# Editing a nanobody against a Streptomyces anti-sigma factor antagonist

The target is an anti-sigma factor antagonist from Streptomyces.

Target sequence: MGTTADLSQGYRVIRATGELDILTTPLLAGKLAEAQRGNRIPYLVADLTDVTFMDCTALGPLCTTRARCLDRTGWLRLVYSGRAVGLLLRAVDLTGAFPRYATVDAARQGVASAGCH

Starting nanobody, numbered sequentially along the chain: QVQLVETGGGLVQTGGSLRLSCKASGRGFSILKMGWFRQAPGKERDFVAKIAWIGGITTYADSVKGRFTISRDNASNMVYLLMNNLKPEDTAVYYCAALVQPPGRPLVNVDFDYWGQGTQVTVSS

The two are predicted to dock like this:
């Protein structure tokens, strides 16, 4: 699983690839915590487009990060397209908290994708 | 495999209260959500309440909002349904349900996969 962050644009992007499970989730959690460090209002995009598998271990850090961002008047938005992330979020009733964004640019603008398939 | 066992049903007067409990037991699973359904004689099984395991978000059927409260104890794999201000129309067999994810395997649906045996709740006039 790989992750990246882009801190140059007033919002930060954390990119994950591959499998998000108990072995890889600590890396994601660390990058999310690092991305919200400092006095800036945290505007974070987690780009999960290339995540091929996700189990419930990744949900904790995502929920914790979202709550921290909201507490500081920021946000955490997720980019995903595959069924791995979408089905899990639906199964735990988190699609309201994590609406689907089709691209990083859409997430930056707050333009969520309509409907689910 | 997961087994769900409900307890706490019984007979109660209109306006009374009951608390249902359900324990999920078994091996090799992570709970994603749990919920309660009910089935009155001659009717289809109706949704009552559900709770997401990780985030704790609750959802209720309109007919029970404000009267019923679902809660969970993640450490013991228990879900509860506190039913207040019971009415005769709440009479039904109440079923516990769960959706689980086996470790390392992708989720294939979002429907509840496992069901308990049911516990009878009877609300007398």
């Amino acid at each position: 699983m790989g992750t990246t962050a882009d801190l140059s644009q007033g919002y930060r992007v954390i990119r994950a690839t591959g499998e998000l499970d108990i072995l890889t989730t600590p890396l994601l959690a660390g990058k999310l915590a690092e991305a919200q460090r400092g006095n800036r209002i945290p505007y974070l995009v987690a780009d999960l487009t290339d995540v091929t598998f996700m189990d419930c271990t990744a949900l904790g850090p995502l929920c914790t990060t979202r709550a921290r961002c909201l507490d500081r008047t920021g946000w955490l938005r997720l980019v995903y397209s595959g069924r791995a992330v979408g089905l899990l979020l639906r199964a735990v009733d988190l699609t309201g908290a994590f609406p689907r964004y089709a691209t990083v640019d859409a997430a930056r603008q707050g333009v969520a994708s309509a409907g689910c398939h | 495999q997961v087994q769900l066992v409900e307890t706490g049903g019984g007979l109660v007067q209109t306006g009374g209260s009951l608390r249902l409990s359900c324990k999920a037991s078994g091996r090799g699973f992570s709970i994603l959500k749990m919920g309660w359904f009910r089935q009155a004689p001659g009717k289809e099984r109706d949704f009552v309440a559900k709770i997401a395991w990780i985030g704790g978000i609750t959802t209720y059927a309109d007919s029970v909002k404000g009267r019923f409260t679902i809660s969970r104890d993640n450490a013991s794999n228990m879900v509860y349904l506190l039913m207040n201000n019971l009415k005769p129309e709440d009479t039904a067999v109440y079923y516990c349900a769960a959706l689980v994810q086996p470790p390392g395997r992708p989720l294939v649906n979002v429907d509840f996969d496992y069901w308990g045996q049911g516990t009878q709740v009877t609300v007398s006039s």

Every structure and binding effect described here was predicted by computation, not measured.

## Round 1: Q101H

The binder's Q101, in CDR3, rested against the target's loop residue D55. The predicted consequence of Q101H was weaker binding. The variant had no reliable placement on the target. A rigid histidine ring may fit this loop less well than glutamine's flexible amide.

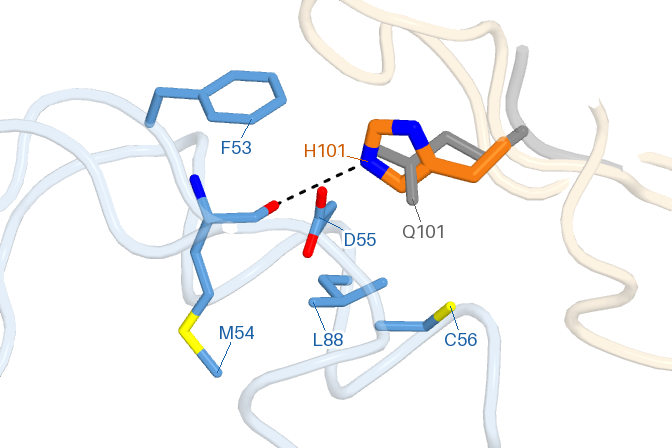
Q101H beside target F53, M54, D55, C56 and L88, with the old side chain gray, the new one orange and target residues blue. In every panel, a dashed line is a polar contact in that particular model; a bond that most other predictions lack is treated as absent in the text.

## Round 2: S30T, Q101M, R105G

Besides replacing Q101, this round changed the binder's S30 (CDR1), which grazed target C56, and R105 (CDR3), which grazed target F53. Predicted binding trailed that of the incumbent, still the starting design. No dependable complex emerged. Methionine lacks glutamine's hydrogen-bonding amide, although the other edits could also have contributed.

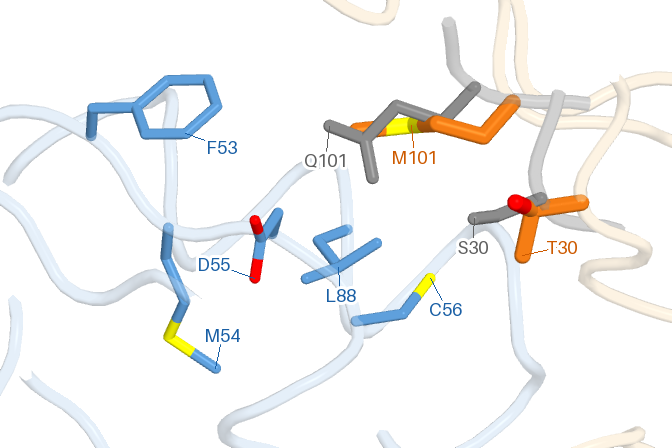
Q101M and S30T with target F53, M54, D55, C56 and L88.

## Round 3: Q101R

Arginine replaced the binder's glutamine against target D55. Computed affinity decreased relative to the incumbent, and the binding geometry was uncertain. Arginine might have paired with aspartate, but three unfavorable variants at 101 suggested that glutamine's particular shape and polarity mattered more than opposite charge.

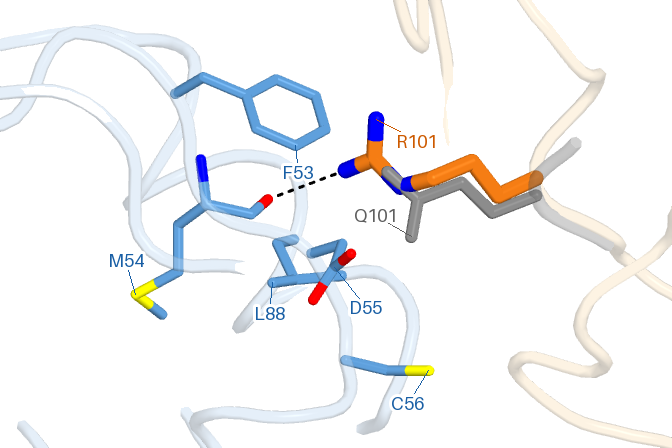
Q101R with target F53, M54, D55, C56 and L88.

## Round 4: A52T

The binder's A52, in CDR2, lay against V92 on a target helix. The predicted consequence of A52T was stronger binding, and the variant became the incumbent. T52 kept the V92 contact and also reached target D93. Threonine, small but bearing both a methyl and a hydroxyl, plausibly suited this boundary between nonpolar and charged residues.

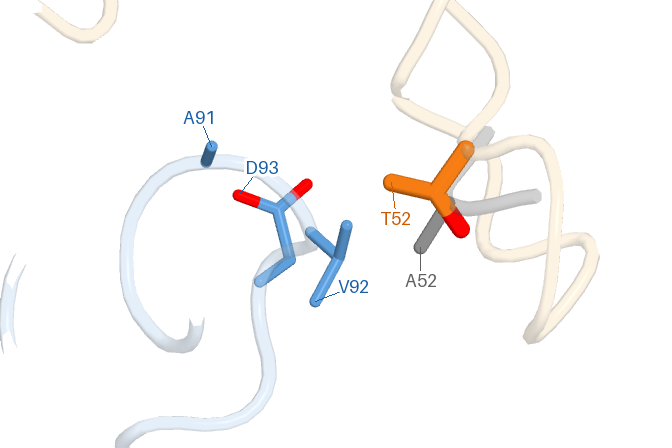
A52T with target A91, V92 and D93.

## Round 5: L99W

The binder's L99, in CDR3, only brushed target A91. Predicted binding by L99W fell far behind the incumbent's. The model found no convincing arrangement, perhaps because tryptophan's bulk crowded the target helix or displaced the binder's own loops.

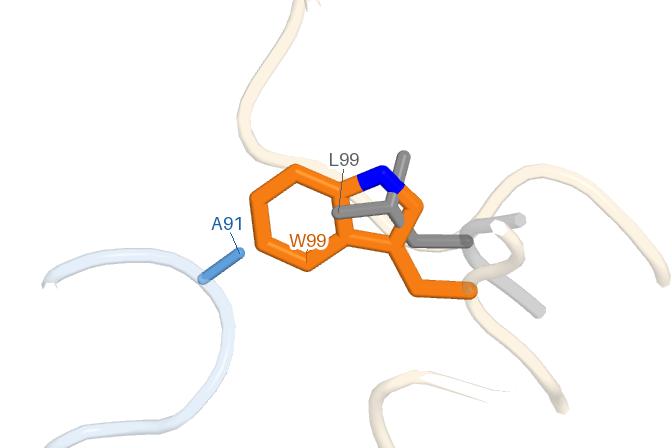
L99W with target A91.

## Round 6: P106L, V108P

In the binder's CDR3, P106 sat against target F53, while V108 lightly touched target R83 and L87. With both edits, computed affinity dropped sharply, and the complex could not be placed reliably. Proline restricts the backbone, so removing one and adding another may have reshaped the loop. Neither edit was tested alone.

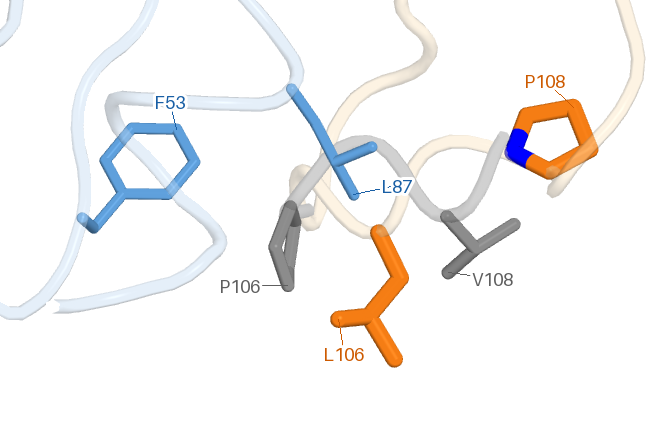
P106L and V108P, laid onto the earlier design's pose, with target F53 and L87.

## Round 7: P103Y, L107I

Both edits fell in the binder's CDR3, where P103 had no lasting target contact and L107 leaned on target L87. The pair was predicted to strengthen binding and was carried forward.

Y103 still made no consistent contact, but I107 met both L87 and L88. Elsewhere, binder K33 gained a hydrogen bond to the backbone of target A91, and binder L99 settled against A91. Isoleucine's branching may have fitted the helix better, though Y103 could have helped by altering the loop.

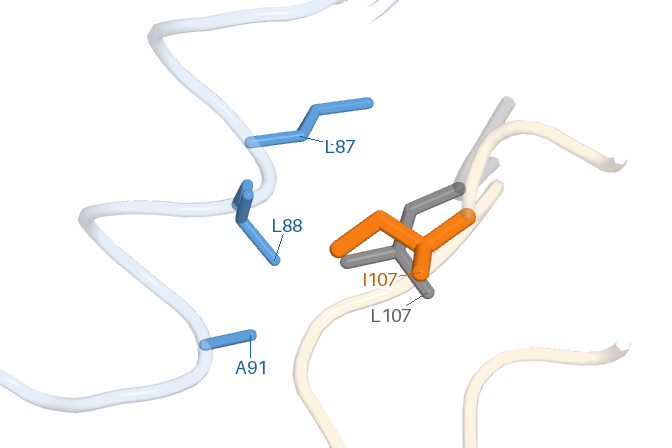
L107I with target L87, L88 and A91.

## Round 8: S30V, T52H

The binder's S30 skimmed target C56, and T52 contacted target V92 and D93. Predicted binding by this variant lagged far behind the incumbent's, with no trustworthy pose. Histidine may have been too large for position 52, but its effect could not be separated from valine's.

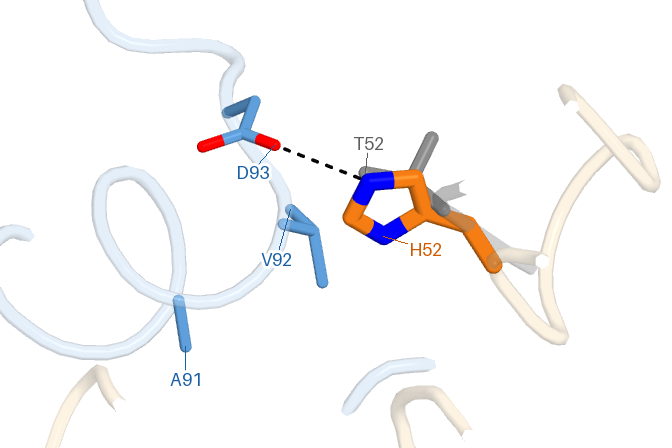
T52H with target A91, V92 and D93.

## Round 9: I54V, G55A, N109G

The binder's I54, in CDR2, lay against target L59, while G55 (CDR2) and N109 (CDR3) had no persistent contacts. Computed affinity increased, and all three edits entered the incumbent.

V54 retained L59, A55 brushed target C63 and L94, and G109 brushed target L87. Binder L99 lost its packing against A91. Trimming two side chains and adding a methyl may have allowed a closer fit, but these small contact changes did not identify which edit helped.

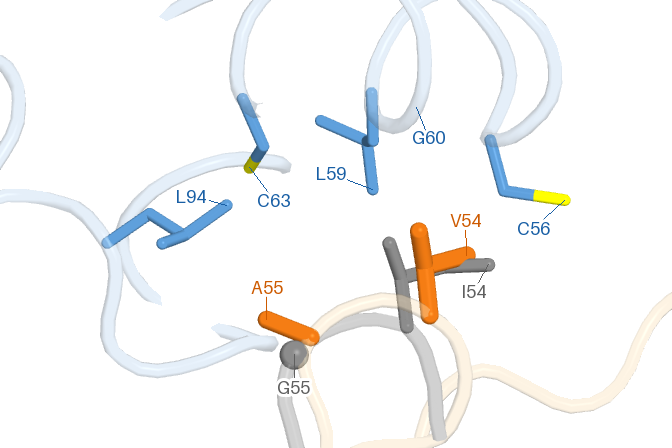
I54V and G55A with target C56, L59, G60, C63 and L94.

## Round 10: T52N, I107Y

The binder's T52 touched target V92 and D93, and I107 rested on target L87 and L88. The predicted consequence of replacing both was much weaker binding. No clear binding mode remained. Asparagine lacks threonine's methyl, and tyrosine puts a bulky ring against the leucines, so either could have spoiled the fit.

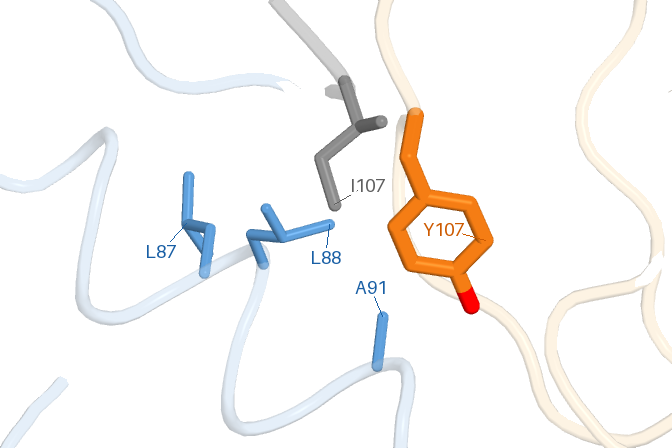
I107Y with target L87, L88 and A91.

## Round 11: K33W, G104A, G109Y

The binder's K33, in CDR1, hydrogen-bonded to the backbone of target A91, while G104 and G109 grazed target F53 and L87, respectively. Predicted binding trailed the incumbent's by a wide margin, and the pose was unresolved. Tryptophan could hardly reproduce lysine's slender reach, and replacing the glycines may have strained or crowded CDR3.

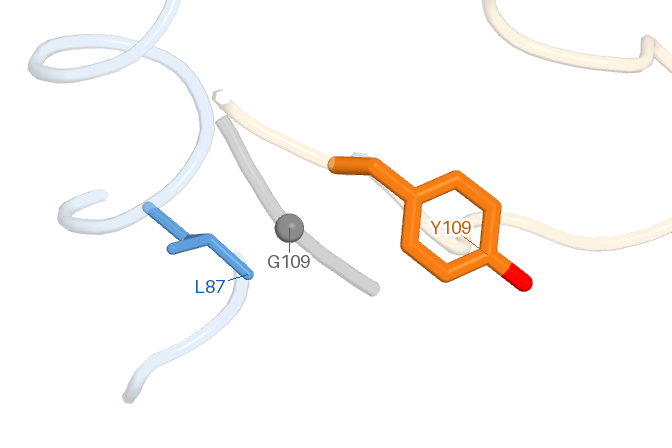
G109Y, laid onto the earlier design's pose, with target L87.

## Round 12: K50E, V108E, V110Q

The binder's K50, in CDR2, formed a salt bridge with target D93. In CDR3, V108 skimmed target L87, and V110 nestled against target L87, R90 and A91. With these edits, computed affinity decreased greatly.

E50 put a negative charge close to D93, and binder K33 lost its hydrogen bond. E108 lightly touched target R83 and L87, while Q110 kept valine's partners. Turning attraction into repulsion was the likeliest cause, although K50E was not isolated.

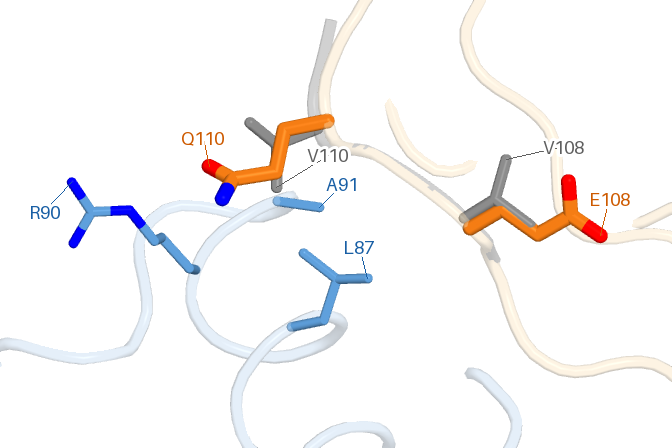
V110Q and V108E with target L87, R90 and A91.

## Round 13: T52F

Phenylalanine replaced the binder's threonine against target V92 and D93. The predicted consequence was a large loss of binding.

F52 kept both partners and added target A91. However, binder V54 lost target L59, binder I57 lost target D93, and binder V110 lost target L87. The ring apparently wedged the surfaces apart, gaining contact locally at the expense of the wider interface.

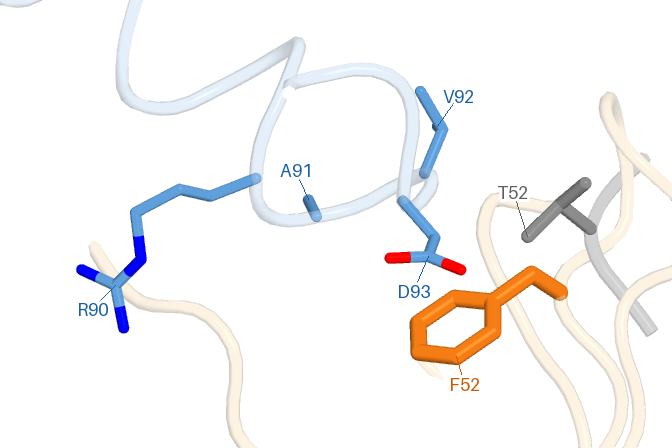
T52F with target R90, A91, V92 and D93.

## Round 14: T52A, V54I, I107Y

Two edits restored starting residues at binder T52, which touched target V92 and D93, and V54, which touched target L59. The third replaced I107 against target L87 and L88. Predicted binding fell well short of the incumbent's, with no credible pose. Since A52 and I54 had been compatible with a pose earlier, suspicion fell on I107Y, shared with round 10, though the reversions may have added to the loss.

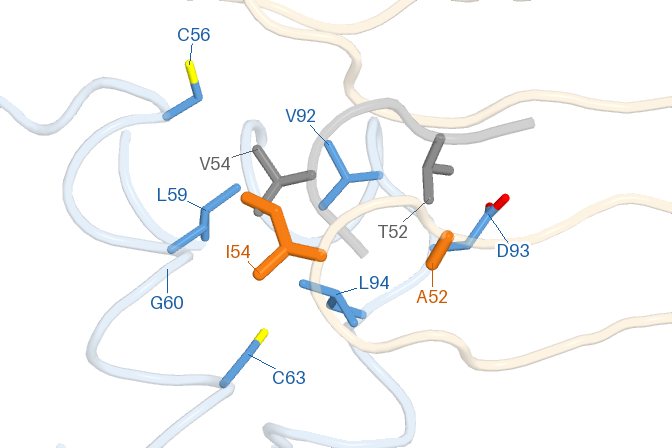
V54I and T52A with target C56, L59, G60, C63, V92, D93 and L94.

## Round 15: K33R, T52N, I107F

These edits changed the binder's hydrogen-bond donor to target A91, its threonine against V92 and D93, and its isoleucine against L87 and L88. Computed affinity decreased steeply, and no reliable complex formed in the model. Phenylalanine lacks tyrosine's hydroxyl, so ring bulk at 107 was a plausible common problem, but K33R and T52N clouded that inference.

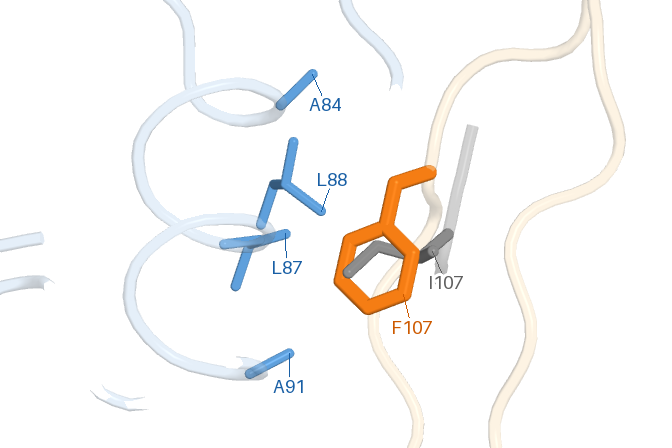
I107F with target A84, L87, L88 and A91.

## Round 16: T52R, P106M

The binder's T52 met target V92 and D93, and P106 lay against target F53. The predicted consequence of these edits was far weaker binding, without a dependable pose. Arginine may have overfilled position 52 despite the nearby aspartate, and methionine gave up proline's backbone constraint.

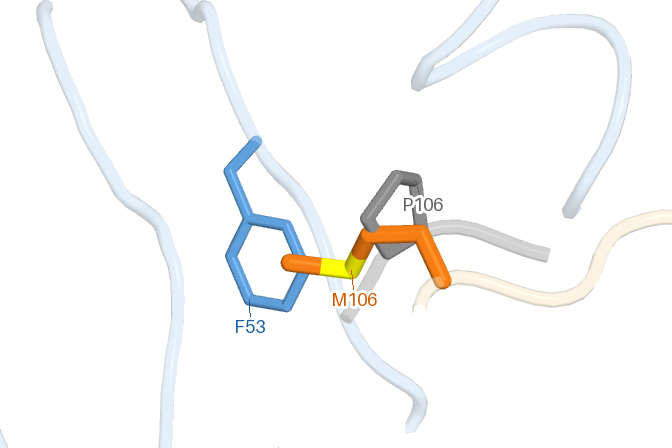
P106M, laid onto the earlier design's pose, with target F53.

## The best design and what the target wants

The best design came from round 9 and carried A52T, I54V, G55A, P103Y, L107I and N109G. It was predicted to bind far better than the start, with moderate confidence in its interface.

Final sequence: QVQLVETGGGLVQTGGSLRLSCKASGRGFSILKMGWFRQAPGKERDFVAKITWVAGITTYADSVKGRFTISRDNASNMVYLLMNNLKPEDTAVYYCAALVQPYGRPIVGVDFDYWGQGTQVTVSS

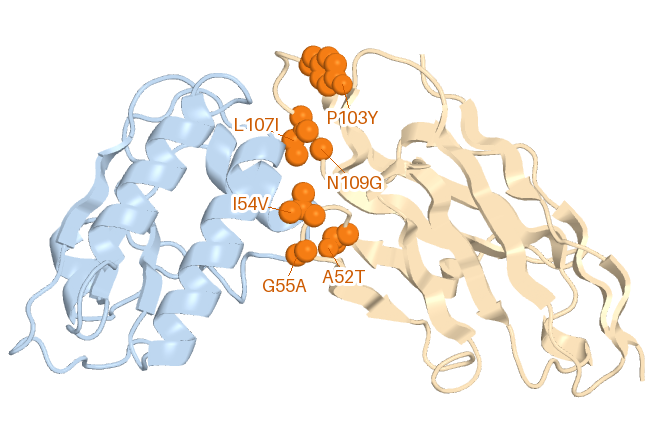
The whole final complex, with the target pale blue, the binder pale orange and side chains that differ from the start as orange spheres.

The predictions favor compact nonpolar side chains against the target's helices. Binder I107 covered L87 and L88, V110 met L87, R90 and A91, V54 met L59, and the unedited L32 touched C56, L88 and V92.

Around target A91 to L94, they favor small size and well-placed polar groups. Threonine at binder 52 was the only improvement shown by a single edit. Binder K50 supplied the salt bridge to D93, K33 hydrogen-bonded to the A91 backbone, and I57 lay against D93 and L94.

At the target's F53 to C56 stretch, they favor keeping binder P106 against F53 and Q101 against D55. In the final model, Q101 also hydrogen-bonded to the backbone of M54 and C56, which may explain why no replacement matched it.

The predictions most directly disfavor phenylalanine at binder 52, tryptophan at 99, and histidine or arginine at 101. On the less certain evidence of combined edits, they also argue against aromatic rings at 107, replacing K33 or P106, and placing a negative charge beside target D93.